Scientist: The starting design is a minibinder of 82 residues, with this sequence: MFFYVLPEVMLYYNQVKLYVTDPKDKKELAEILKDAEEIVEKYDEDGDEEKYTKQLEKLLEKLKKLRRKYRKEIERAKRRNR

Its target is a Tox-MPTase4 domain-containing protein from Lysinibacillus odysseyi, or possibly one domain of it: MAKKLDEKIGGKGAGNSRLPDHMLGKNDADPFRDIYGPGRLSHPEEWESIIKKTKEAGVEVRILDRDIMAYAPKGNGPGQLNIYENASISALRHEYQHFLDDMSKGYPKLEVTYEFKNRIIMELRAYMVEIKEAERIGNKALAEQLWNNYRAERQYLIDAFGPINE

A model of the two together, with the target as the first chain:
């Protein structure tokens, strides 16, 4: 049923993964790619500027040939930015926002960063960067898809880990 | 992979720690957190994503077992929100 997280998983569409973006349909995690194409081509100066700024802050930047885009906090300093070489600029902006949040909070310990409420807020902030761009260019369908992506991820976190109210 | 499993490890850790009362289980939780931190450091040095994802998955299994042990307390707390 659930798809393994390593590259040894065989078969296309073999199963649902654990992440909300997989629940939104196949490979819809970067919908701006259909609009802008690879960010390094569509927005080369911004792409390079984000990479430079993260490197100057001490973030380890990895360029990947797999469709993965993630800023990984380390809990004791600047984290690691993993960049699919053909990700849209919007996906990079999303992960850059996670870095900015990590930095602005002083690179908190992992147990703080990954409290489910903190993750919900962190993802909202990152999705809002993308949603504002979709609204700016007048693409209502794209803005609604991005809101649906965020709501699905939020719902997964709530279903699995919260709310824990008195 | 690694970046998809690590958040789940930490989310389960944070949930389970709210309900654990047995001192042996509290000690196990502390060890799991230290192990996760060490795995992150080794991943950072070595870069073997498959190896360290499997190690995180073992920690996640330990956390799921602890969660099952305290399942009634967790479910009781969820029902009080209704």
């Amino acid at each position: 049923m659930a798809k393994k997280l390593d590259e040894k998983i065989g078969g296309k569409g073999a199963g649902n993964s654990r992440l909300p973006d997989h629940m939104l349909g196949k490979n819809d995690a970067d919908p701006f790619r259909d609009i802008y194409g690879p960010g390094r081509l569509s927005h080369p100066e911004e792409w390079e500027s984000i990479i430079k700024k993260t490197k100057e802050a001490g973030v380890e930047v990895r360029i990947l040939d797999r469709d993965i885009m993630a800023y990984a906090p380390k809990g004791n300093g600047p984290g690691q930015l993993n960049i699919y070489e053909n990700a849209s600029i919007s996906a990079l902006r999303h992960e850059y926002q996670h870095f900015l949040d990590d930095m602005s909070k002083g690179y908190p310990k992992l147990e703080v960063t990954y409290e489910f409420k903190n993750r919900i807020i962190m993802e909202l902030r990152a999705y809002m960067v993308e949603i504002k761009e979709a609204e700016r260019i007048g693409n209502k369908a794209l803005a609604e898809q991005l809101w649906n992506n965020y709501r699905a991820e939020r719902q997964y976190l709530i279903d699995a880990f919260g709310p824990i109210n008195e | 992979m690694f970046f998809y499993v690590l958040p789940e490890v930490m989310l389960y850790y944070n949930q389970v720690k709210l309900y654990v009362t047995d001192p042996k289980d509290k000690k196990e939780l502390a060890e799991i957190l230290k192990d996760a931190e060490e795995i992150v450091e080794k991943y950072d040095e070595d870069g073997d994503e498959e190896k360290y994802t499997k190690q995180l998955e073992k920690l996640l299994e330990k956390l799921k077992k602890l969660r099952r042990k305290y399942r009634k307390e967790i479910e009781r707390a969820k029902r009080r929100n209704r």

How does the binder sit?

Colleague: The model cannot place it with confidence. Every structure and binding effect we discuss is computed, not measured.

Scientist: What does V40P do, in the binder's second helix?

Colleague: It is predicted to make no real difference and is not kept. Neither version has a reliable pose, so there are no contacts to compare.

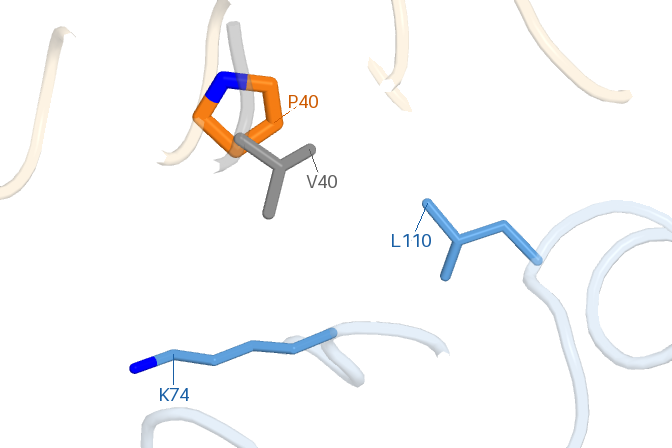
V40P near target K74 and L110, with the old side chain gray, the new one orange and target residues blue. Only one of the repeated predictions is pictured each time, with dashes for its possible hydrogen bonds; some don't hold up in repeat predictions, and the text doesn't count them.

Scientist: And Y4F, in the N-terminal loop?

Colleague: That variant outperforms the start in silico and becomes the best design so far. A pose emerges, with F4 against target I9, A14, I68 and A70. Dropping the hydroxyl may suit that nonpolar patch, though the uncertain starting pose leaves this a guess.

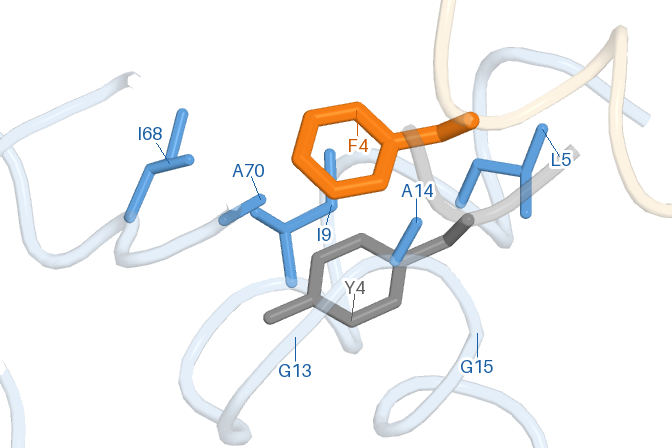
Y4F with target I9, A14, I68 and A70 among the surrounding residues.

Scientist: What about K78M, in the third helix?

Colleague: It is predicted to be harmless but no gain, so K78 stays. Lysine hydrogen-bonds to the backbone of target D159 and rests on G162. Methionine gives up that bond and lies against G162 and P163, while binder F4 loses target A70.

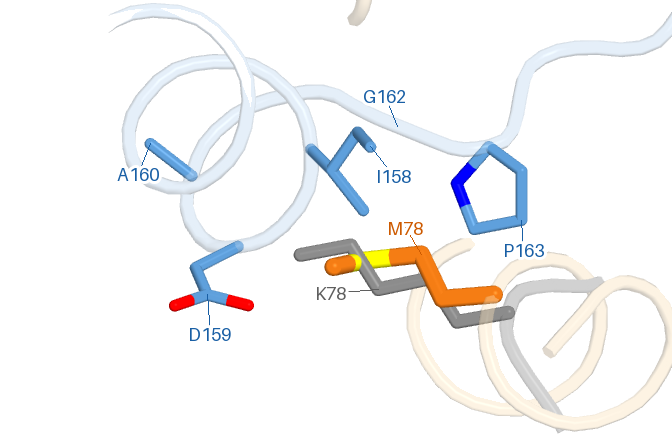
K78M beside target D159, G162 and P163.

Scientist: And L60M, in the same helix?

Colleague: By the model, binding is about as likely as before, and L60 stays. Neither side chain touches the target consistently, although binder N14 loses its packing on target E111.

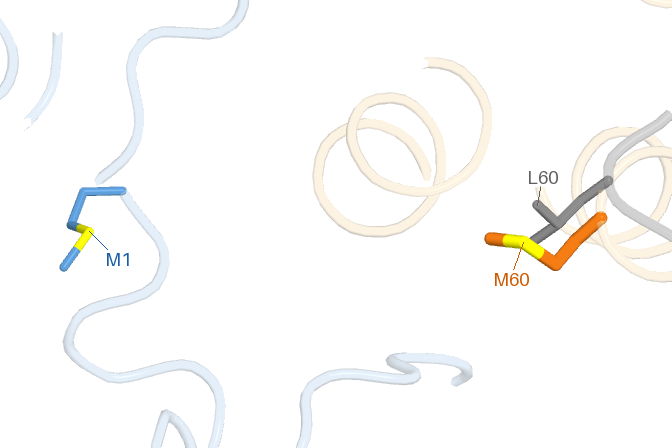
L60M with target M1.

Scientist: How does E8P fare, in the first helix?

Colleague: It outperforms the best design so far by a wide margin in silico and is carried forward. Glutamate only grazes target R18, whereas proline nestles against I9 and A14. Proline is well tolerated in a helix's first turn, so it may steady this end while offering a nonpolar surface. Elsewhere, binder Y19 gains a hydrogen bond to the target P163 backbone, and binder E57 and L60 reach target K8 and I9, respectively. The F4 contact with target A70 and the N14 contact with target E111 drop out.

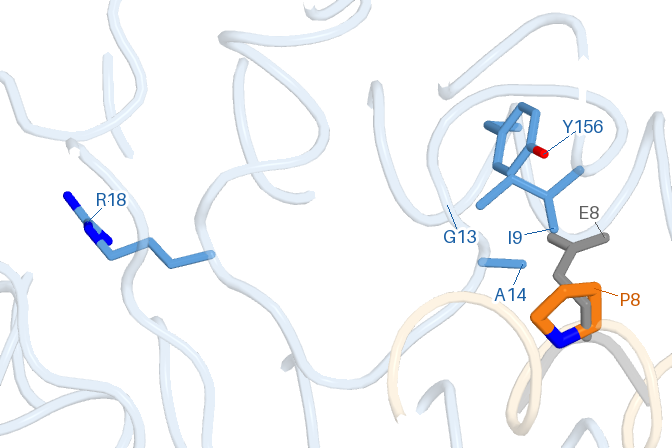
E8P near target I9, A14 and R18.

Scientist: What happens with F3P, in the N-terminal loop?

Colleague: It is predicted to be helpful, and we keep it. Phenylalanine lies on target A72, K74 and Q80, while proline only brushes A70, A72, Q80 and N82. Binder F2 takes over K74 and Q80, and binder Y43 gains a hydrogen bond to target E60. The Y19 hydrogen bond goes, as do binder E57's contacts with target K8. Proline may work by shaping the loop for its neighbor.

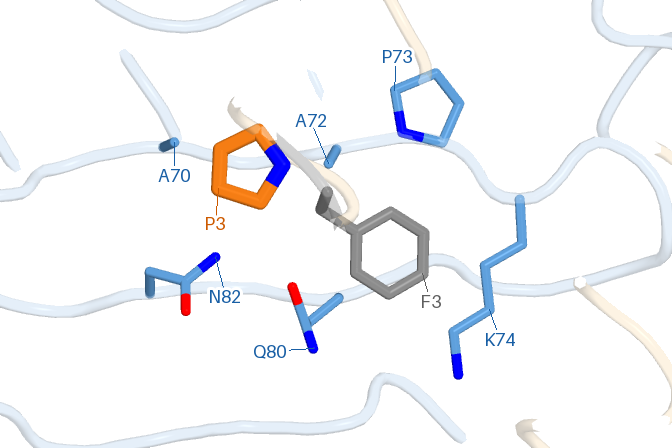
F3P beside target A72, K74, Q80 and N82.

Scientist: And R82E, at the binder's C-terminus?

Colleague: The charge reversal is predicted to be neutral and is left behind. Neither residue makes a lasting target contact.

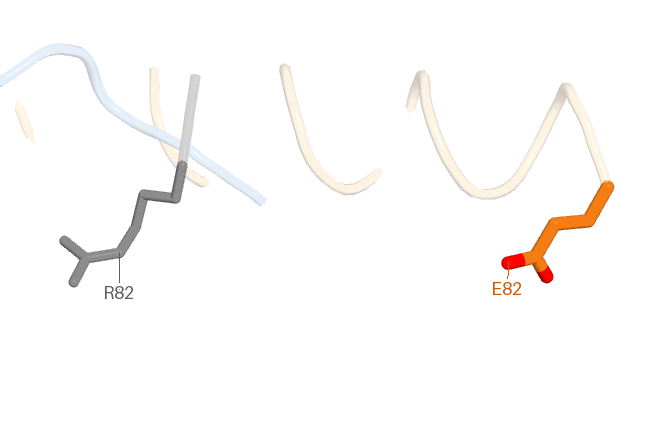
R82E, with the old binder laid onto the new pose and no target residue close enough to draw.

Scientist: What if F4Y restores the tyrosine?

Colleague: The two perform about equally in silico, so F4 remains. Phenylalanine now touches just target I68. Tyrosine adds D6 and I9, and binder N81 hydrogen-bonds to the target I164 backbone. Evidently the hydroxyl is acceptable in this setting, so the earlier gain from removing it seems to depend on context.

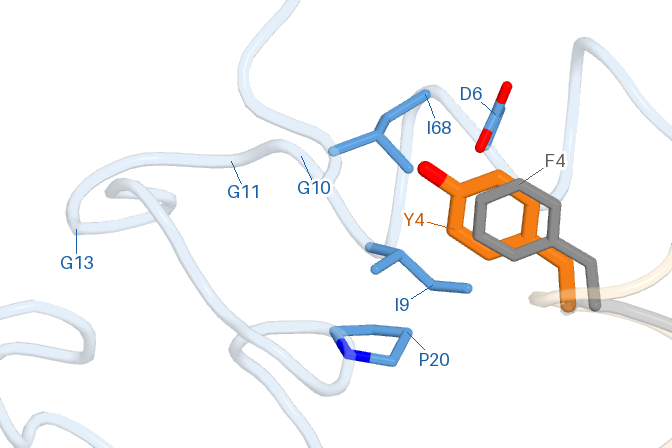
F4Y near target D6, I9 and I68.

Scientist: What does D44S do, in the second helix?

Colleague: The variant is less likely to bind, by the model, and is dropped. Aspartate forms a salt bridge with target K74, despite sitting near the negative E60. Serine manages a hydrogen bond to K74, and the pose shifts. The charge pair seems worth more than relief from that repulsion.

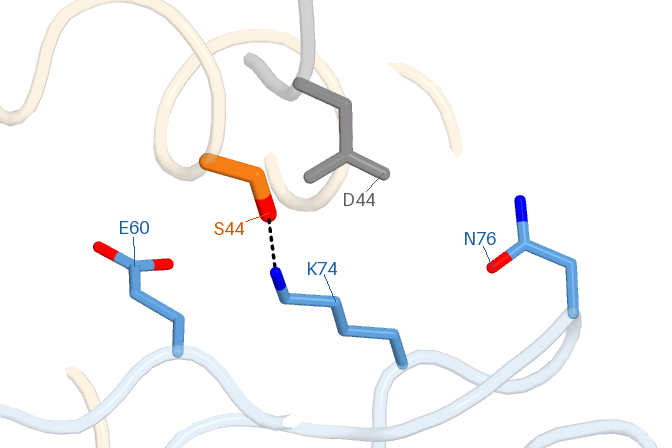
D44S with target E60, K74 and N76.

Scientist: And M1S, at the binder's N-terminus?

Colleague: It is predicted to be very harmful, so M1 stays. Neither residue holds a steady target contact, which leaves the cause unclear. Binder F2 does lose target K74 and Q80, and binder Y43 stops packing on target E60. New contacts, from Y43 to target Q80 and from binder N81 to target I164, apparently don't compensate.

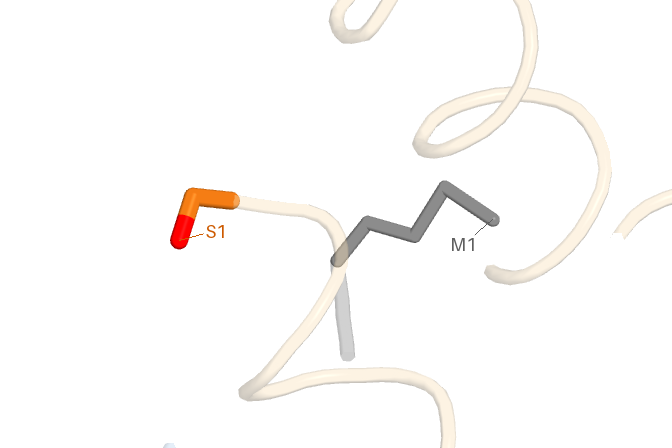
M1S, with no target residue near enough to draw.

Scientist: How about Y12F, in the first helix?

Colleague: It comes out level in silico and is not adopted. Both rings lean on target F161, and phenylalanine also meets G10 as the pose shifts. The hydroxyl looks dispensable.

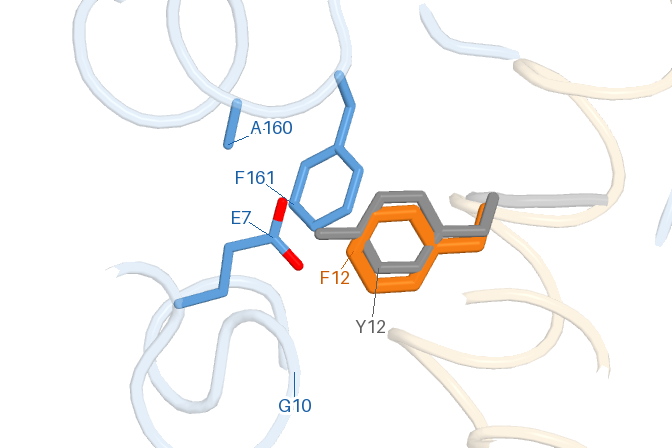
Y12F near target G10 and F161.

Scientist: Back at binder position 40, what about V40K?

Colleague: It underperforms badly in silico, and V40 stays. Both side chains pack on target K74, but lysine brings a like charge, which may be why the pose moves. Binder F2 loses target K74 and Q80, and Y43 trades its hydrogen bond to target E60 for bonds to R62 and Q80. Binder Y13 also reaches target E111. The neutral proline result came without a reliable pose, so it says little about this contact.

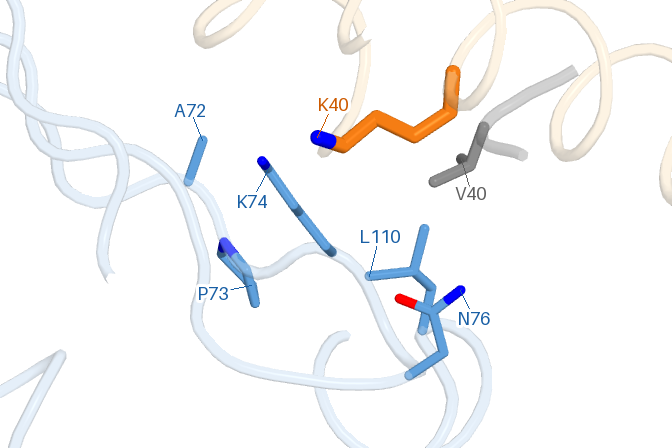
V40K with target A72, P73, K74, N76 and L110.

Scientist: And K78V?

Colleague: It is predicted to be harmless, without earning a place. Valine keeps the packing on target P163 but loses G162 and the hydrogen bond to the D159 backbone. As with methionine, that bond appears optional.

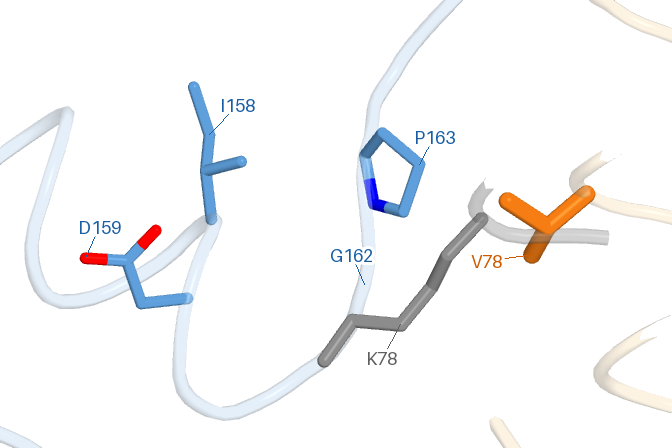
K78V beside target D159, G162 and P163.

Scientist: What comes of E49I, in the third helix?

Colleague: By the model, it makes binding less likely, so E49 stays. Glutamate forms a salt bridge with target R62, while isoleucine scarcely reaches R62 or Q80. Binder A77 gains packing on target P163, but the lost charge pair probably matters more.

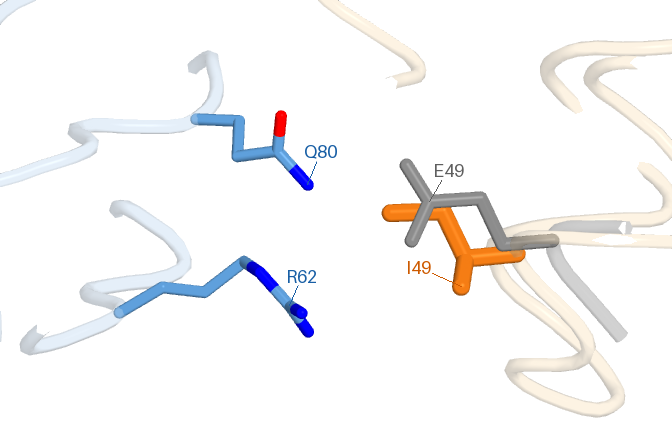
E49I with target R62 and Q80.

Scientist: And L18G, in the first helix?

Colleague: Predicted binding is essentially unchanged, and L18 is retained. Leucine only skims target N165, so there seems little to lose. Glycine makes no steady contact, and binder N14 picks up target E115.

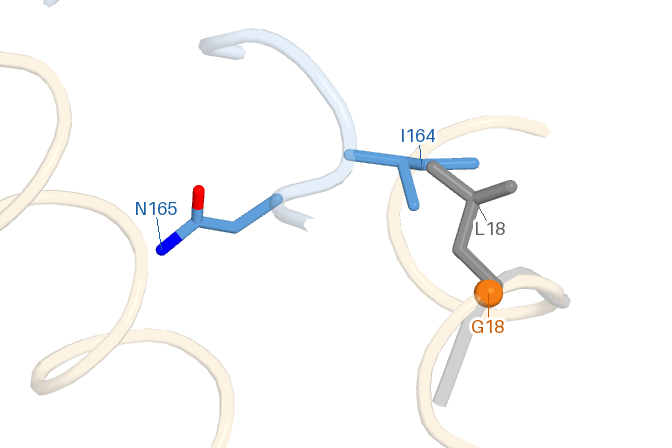
L18G near target I164 and N165.

Scientist: What about D44G?

Colleague: That replacement is predicted to be strongly harmful and is discarded. The salt bridge to target K74 disappears, leaving only glancing contact with E60, K74 and Q80. The pose shifts, binder F2 loses target K74 and Q80, and Y43 swaps its hydrogen bond from target E60 to R62. Y43 also packs on target Q80, and binder P3 on target A70. Glycine lacks even serine's hydrogen bond and may loosen the helix, which could explain the larger drop.

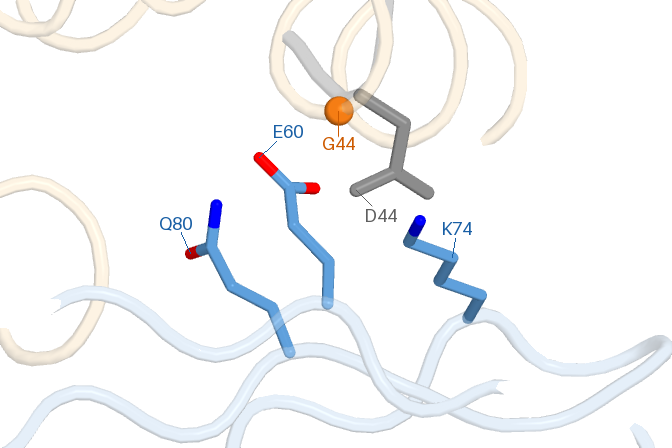
D44G with target E60, K74 and Q80, the old binder laid onto the new pose.

Scientist: Which design is best overall?

Colleague: F3P+Y4F+E8P, which far outperforms the start in silico and has a confidently predicted interface. Its sequence is: MFPFVLPPVMLYYNQVKLYVTDPKDKKELAEILKDAEEIVEKYDEDGDEEKYTKQLEKLLEKLKKLRRKYRKEIERAKRRNR

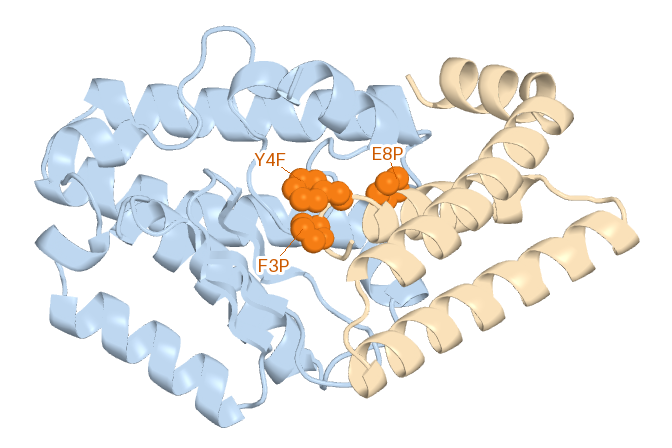
The final complex, with the target pale blue, the binder pale orange and side chains that differ from the start as orange spheres.

Scientist: So what does this target want from a binder?

Colleague: The predictions favor a largely nonpolar first-helix face. Binder L6, P7, M10, L11 and Y12 together cover target A14, G15, L110, E111, Y114 and F161, while binder N14 and Q15 hydrogen-bond to the target backbone. Of these, only position 12 is varied, and either aromatic ring serves.

They also favor prolines at binder positions 3 and 8, perhaps for backbone shape, since neither holds a firm contact in the final complex. Those accompany an aromatic residue at 4 against target I68, and F2 against target K74 and Q80. Binder D44 and E49 supply the negative charges that suit target K74 and R62, with uncharged V40 beside K74 and Y43 hydrogen-bonded to target E60.

Binder positions 18, 60, 78 and 82 tolerate the replacements tried. The predictions argue against lysine at 40, removing either acid at 44 or 49, and serine at 1, even though that position makes no steady contact.